The binder covers a mostly helical patch on sulfur reduction protein DsrE from Gammaproteobacteria, where hydrophobic side chains lie next to charged ones. Every structure and binding effect described here, however believable, is computed rather than measured.

Target sequence: MTISNTKKDILVFAISDHAEAMRVAAGLTIFGHRVSCIFVDRHIEENAETIENAELLELCEIEPLSILDDANMQQIDQVQFRAELDKSNHILTI

Starting minibinder: SKELYKRIIETIKEMSPEEKNLVLKVIANLYKEYPNLSEEPKELLEEVLEMAEEDGFGEEGEEYELDPSMFLFSKEATRVIKLYILLQKYIEQ

A model of the two together, with the target as the first chain:
Amino acid sequence: MTISNTKKDILVFAISDHAEAMRVAAGLTIFGHRVSCIFVDRHIEENAETIENAELLELCEIEPLSILDDANMQQIDQVQFRAELDKSNHILTI
Amino acid sequence: SKELYKRIIETIKEMSPEEKNLVLKVIANLYKEYPNLSEEPKELLEEVLEMAEEDGFGEEGEEYELDPSMFLFSKEATRVIKLYILLQKYIEQ
């Protein structure tokens, strides 16, 4: 694990487990990291865990991002996606 | 602010004894992170710790006191993460 005292720009790709991705993204802000969260290939799962963890993202001021058109996420295009990649120091896929 | 205070108190009241056992680690990390806290945030941290100690187990978390990464990646850590973030916001407001 690469958790450190140095502040980083971290990009979390939410692929396999949306609730875990959200929880980890929120938790990383505790260390002072700037965290972005992109939901890559499907809409946010709708269950009790993701509803609760969306509150964590809101508290952390992490806007859920996606290439998909979804009312619960900010849609980003290829230019914006590339900008998030270029800005990041570290990428986590969950 | 009054809203953050209320949310912090509500969060600690909802926590299980297992979750409350992690509050000592949260408080220890916050004192390390903010070494020059003024009186008001200090009073809140002590209140939160007292509430956790009333129902918590107290002893099982001591080995991991200063390593928050061990509890942040657990599914059971959601309320602990919420408490931590709320306390950081309260301190920094």

At the start, the binder's helix 4 lays P68, L72 and F73 over the target's V24, G27, I30 and F31. Helix 5 runs from the target's R23 and I30 across to E52, E55, L56, L59 and C60. Each mutant is compared with the parent, meaning the best design so far, and all changes are to the binder.

N29Y, in helix 2, scores below the parent. The asparagine has no steady contact with the target, and with tyrosine the complex cannot be modelled confidently, so contacts offer no explanation.

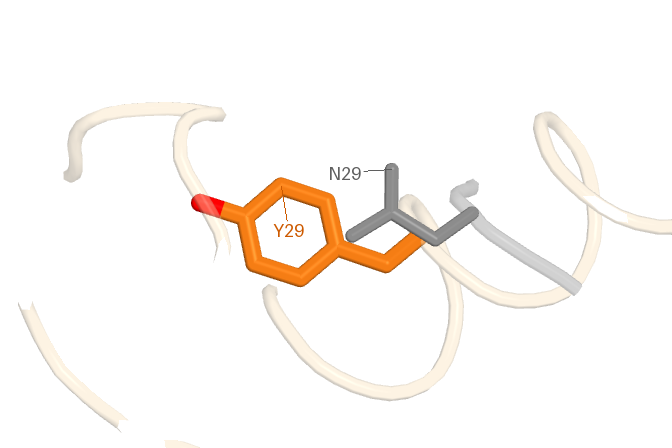
N29Y, with no target residue near enough to draw; close-ups show the old side chain in gray, the new in orange and target residues in blue. Dashes in these pictures mark polar contacts in a single prediction; the description keeps to bonds found in a majority of the models.

With I85E, in helix 5, the modelled interaction gets weaker. Isoleucine sits against the target's A26, I30 and C60, while the mutant has no reliable pose. Burying a carboxylate among such nonpolar neighbours is probably costly.

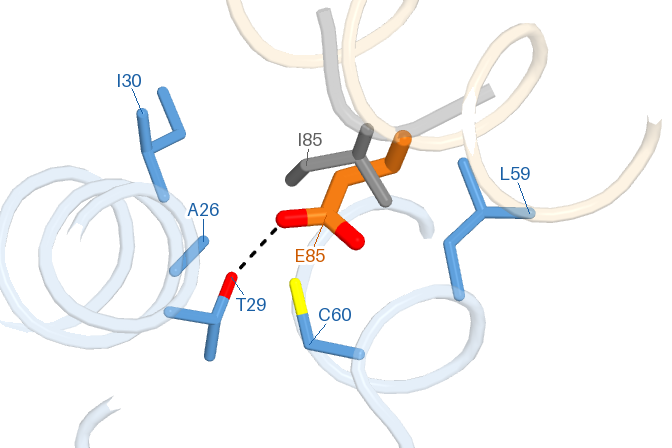
I85E beside target A26, T29, I30, L59 and C60.

Q88I, a turn further along, scores about level with the parent. Glutamine touches the target's I30 and hydrogen-bonds to its backbone, whereas isoleucine makes no lasting contact. Elsewhere, binder F71, L72 and I81 gain packing and I85 loses the target's A26. Gains and losses may cancel, and the parent stays.

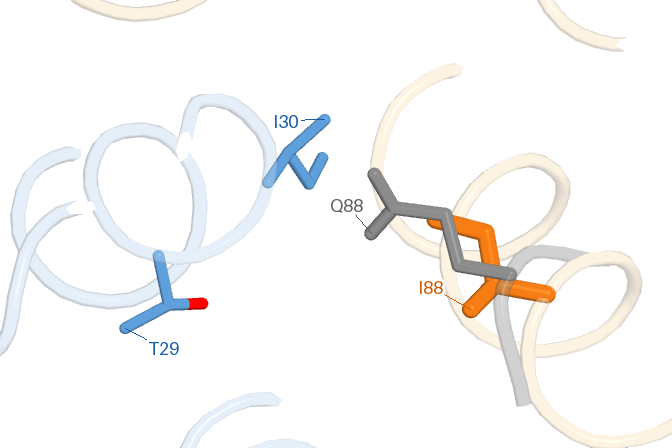
Q88I beside target T29 and I30.

F73E+K89R weakens the modelled interaction. In the parent, F73 covers the target's V24, and K89 lies against L59 and hydrogen-bonds to its backbone. The mutant's pose is uncertain. Replacing a hydrophobic ring with a charge is a plausible cause, but neither change is tested alone.

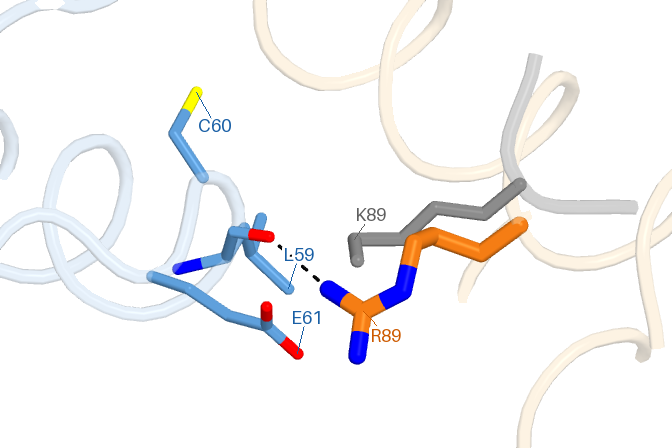
K89R beside target L59, C60 and E61.

K82I, in helix 5, scores far below the parent. Lysine forms a salt bridge with the target's E55 while resting on L56, and no trustworthy pose emerges without it. Isoleucine offers a hydrophobic surface but no charge, which suggests that the ion pair matters here.

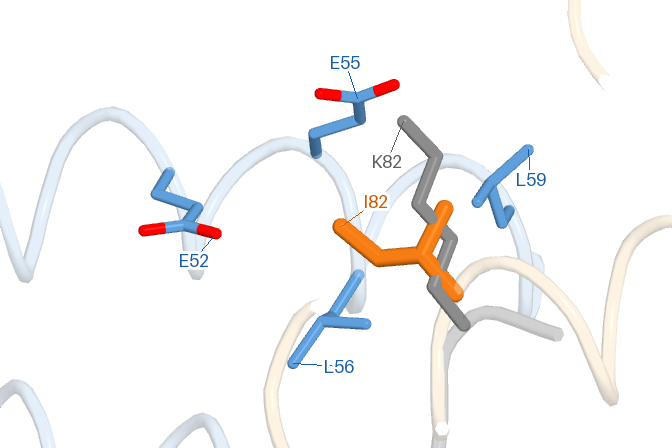
K82I beside target E52, E55, L56 and L59.

I85L makes the modelled interaction much stronger. Where isoleucine meets the target's A26, I30 and C60, leucine reaches L56, L59 and C60. Binder I81 picks up G27 and I30, although Q88 and K89 lose their hydrogen bonds to the target backbone. Leucine branches one carbon further out, and that shape seems to fit this hydrophobic patch better. This mutant becomes the parent.

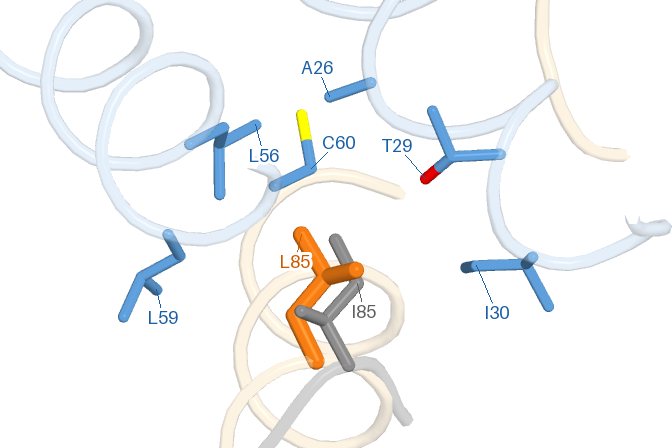
I85L beside target A26, T29, I30, L56, L59 and C60.

At the same position, L85R scores far below the new parent. Arginine still touches the target's L59 and C60 and adds a salt bridge to E61, but gives up L56. Binder K82 also loses its packing on L56, and R7 its salt bridge to E55. A new ion pair apparently cannot pay for disturbing the snug nonpolar fit.

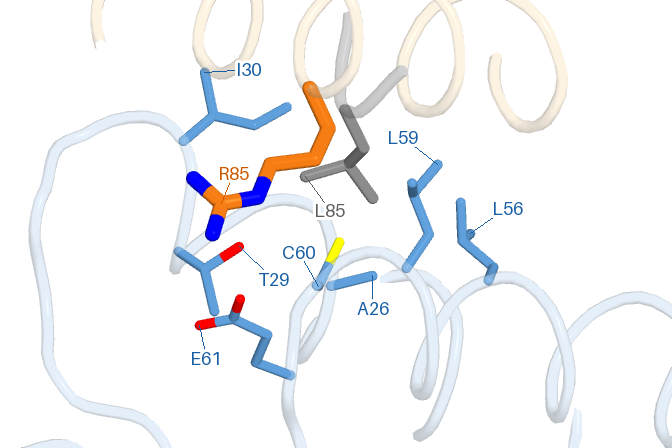
L85R beside target A26, T29, I30, L56, L59, C60 and E61.

The modelled interaction gets stronger with Q88R. In this parent, glutamine only grazes the target's I30, while arginine hydrogen-bonds to the backbone of T29. A long donor may reach a carbonyl that glutamine misses and isoleucine cannot bond to. R88 is carried forward.

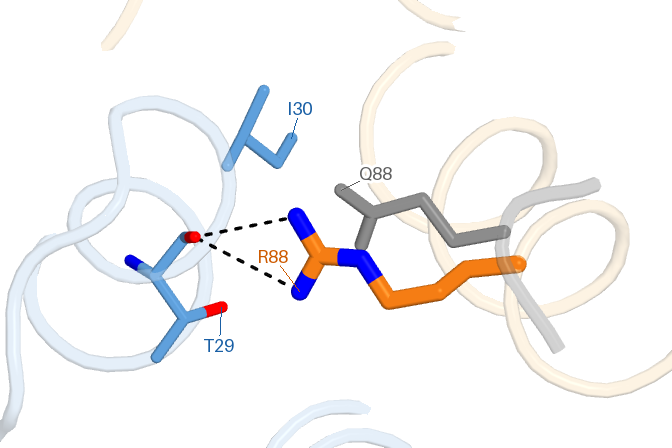
Q88R beside target T29 and I30.

N29Y, on this updated parent, scores far below it. Asparagine hardly reaches the target's I30, and tyrosine lies against both I30 and F31. The added contact does not explain the drop, and it shows that touching more of the target is no guarantee of improvement.

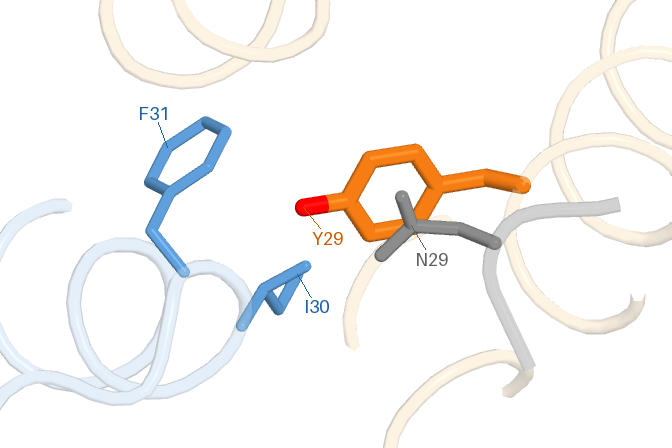
N29Y beside target I30 and F31.

I81V, in helix 5, gives a weaker modelled interaction. Isoleucine nestles among the target's R23, A26, G27, I30 and L56, but valine keeps only I30. Binder L66 and F71 also come away from F31. Small alanine and glycine residues leave a hollow on the target helix, and valine is probably too short to fill it.

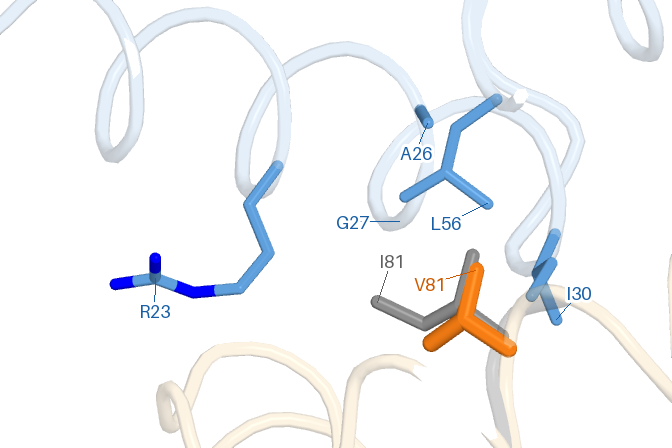
I81V beside target R23, A26, G27, I30 and L56.

Y84V, also in helix 5, scores above the parent. Both side chains rest on the target's I30, but the mutant's R88 gains a further hydrogen bond to T29. Removing the bulky ring may let that arginine settle more closely. The parent now carries V84.

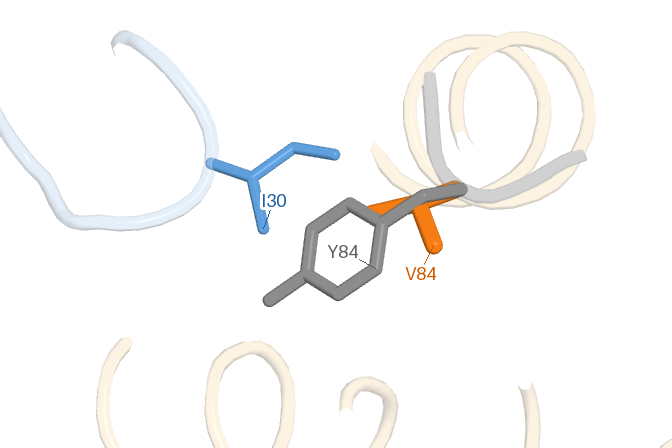
Y84V beside target I30.

When N29Y is added to this design, the modelled interaction gets weaker. Asparagine just brushes the target's I30 and F31, whereas tyrosine contacts I30 and hydrogen-bonds to its backbone. Binder R88 loses its newly gained bond to T29, so the two may compete for this edge of the site.

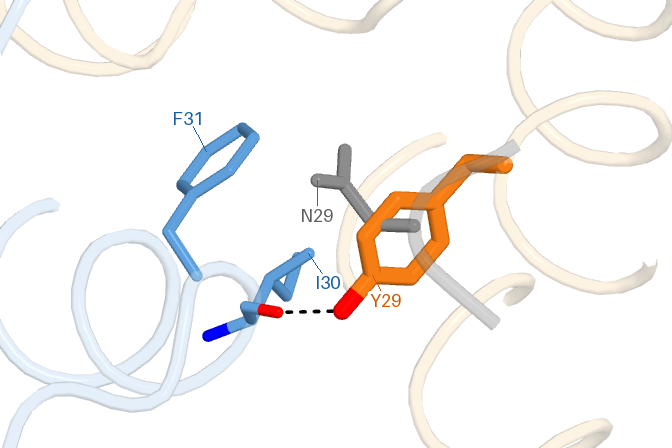
N29Y beside target I30 and F31.

L66F+S74Q, a pair of loop changes, scores far below the parent. Position 66 trades a glancing contact with the target's F31 for one with M1. Position 74 keeps its main-chain hydrogen bond to the target's R23, and binder R88 exchanges a bond to T29 for one to the I30 backbone. These small shifts hardly explain so large a loss, and neither change can be singled out.

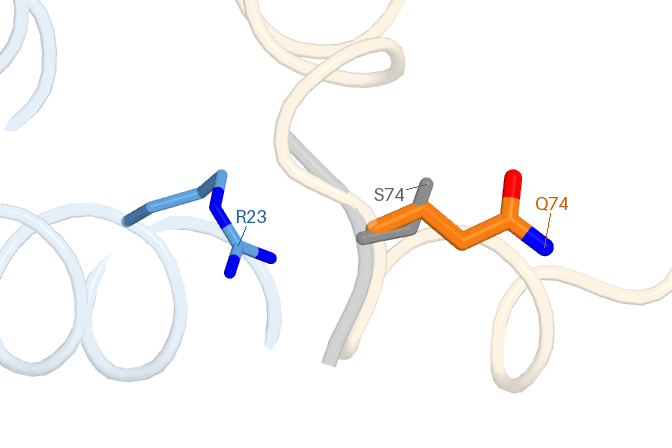
S74Q beside target R23.

N29Y+F57G strengthens the modelled interaction. Tyrosine now lies against the target's F31, which asparagine only skims, and binder loop position 57 has no steady target contact before or after. Since N29Y alone scores below this same parent, F57G makes the difference in this pairing, perhaps by letting the binder adjust around the ring. Whether glycine would help alone is unknown. Both changes are kept.

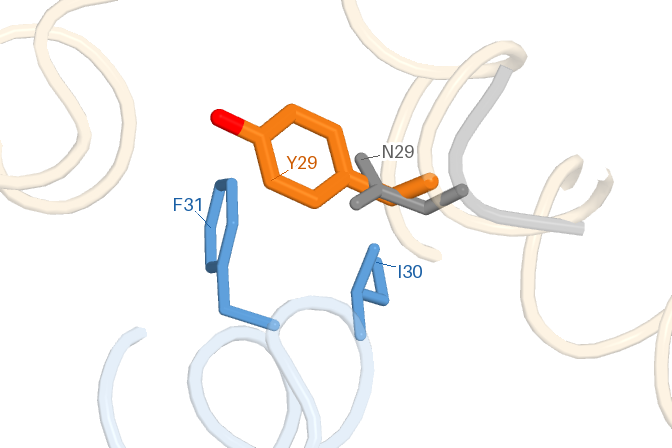
N29Y beside target I30 and F31.

K6N+A77T scores far below the parent. Position 6, in helix 1, stays off the target, while T77, in helix 5, makes a hydrogen bond to the target's R23 that alanine lacks. Meanwhile, binder L72 loses F31, and F73 loses E20 and V24. Dislodged helix 4 packing may outweigh the polar gains, though either change could be responsible.

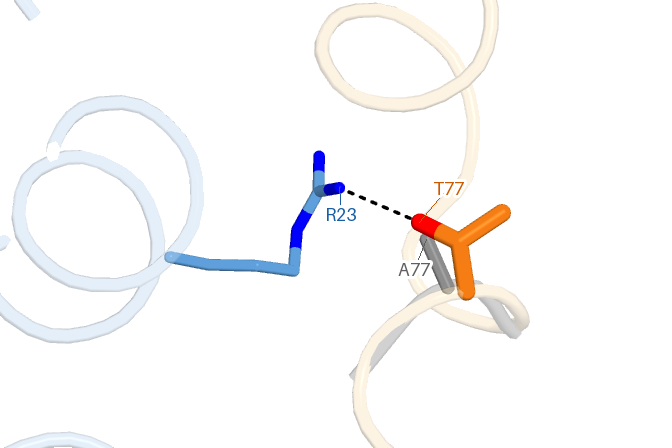
A77T beside target R23.

With V48S+V84Y, the modelled interaction gets much weaker. Position 48, in helix 3, has no steady target contact with either residue, and position 84 still touches the target's I30. Binder K89 gains a salt bridge to E61, but L66 and F71 leave F31, and F73 leaves E20. The result fits the earlier preference for valine at 84, although serine might also unsettle the binder's fold.

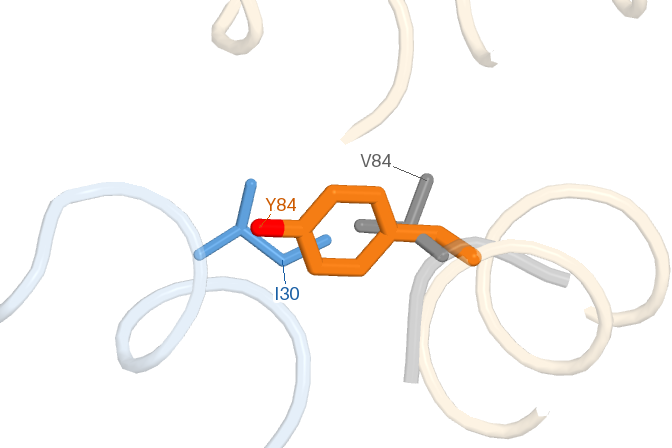
V84Y beside target I30.

The best design overall carries N29Y+F57G+Y84V+I85L+Q88R. It scores far above the start, and its interface is predicted with confidence.

Its sequence is: SKELYKRIIETIKEMSPEEKNLVLKVIAYLYKEYPNLSEEPKELLEEVLEMAEEDGGGEEGEEYELDPSMFLFSKEATRVIKLVLLLRKYIEQ

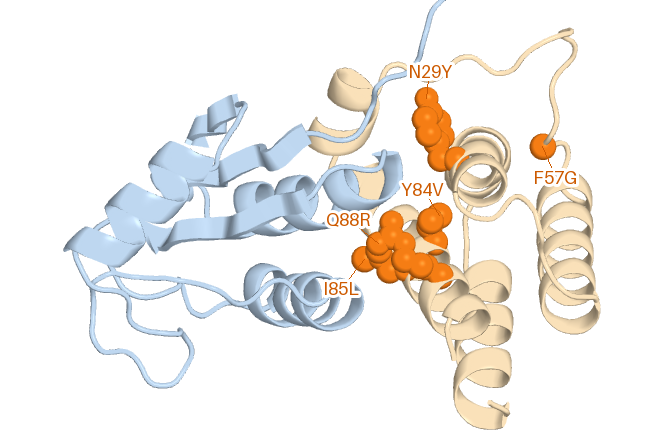
The final complex, with the target in pale blue, the binder in pale orange and side chains that differ from the start as orange spheres.

For this target, the predictions favor a closely fitted hydrophobic centre on binder helix 5: isoleucine at 81 over the target's A26 and G27, leucine at 85 against L56, L59 and C60, and a compact valine at 84 on I30. Around it, they favor lysine at 82, paired with the target's E55 alongside binder R7, and arginine at 88, hydrogen-bonded to T29. The best model also keeps nonpolar residues from helix 4 and its adjoining loop around the target's F31, with binder F73 over V24, L92 and I94.

The predictions argue against a charge at 85, a shorter side chain at 81, a hydrophobic replacement at 82, and tyrosine at 29 without the accompanying glycine at 57. They also warn against accepting a new hydrogen bond or salt bridge at the expense of established packing.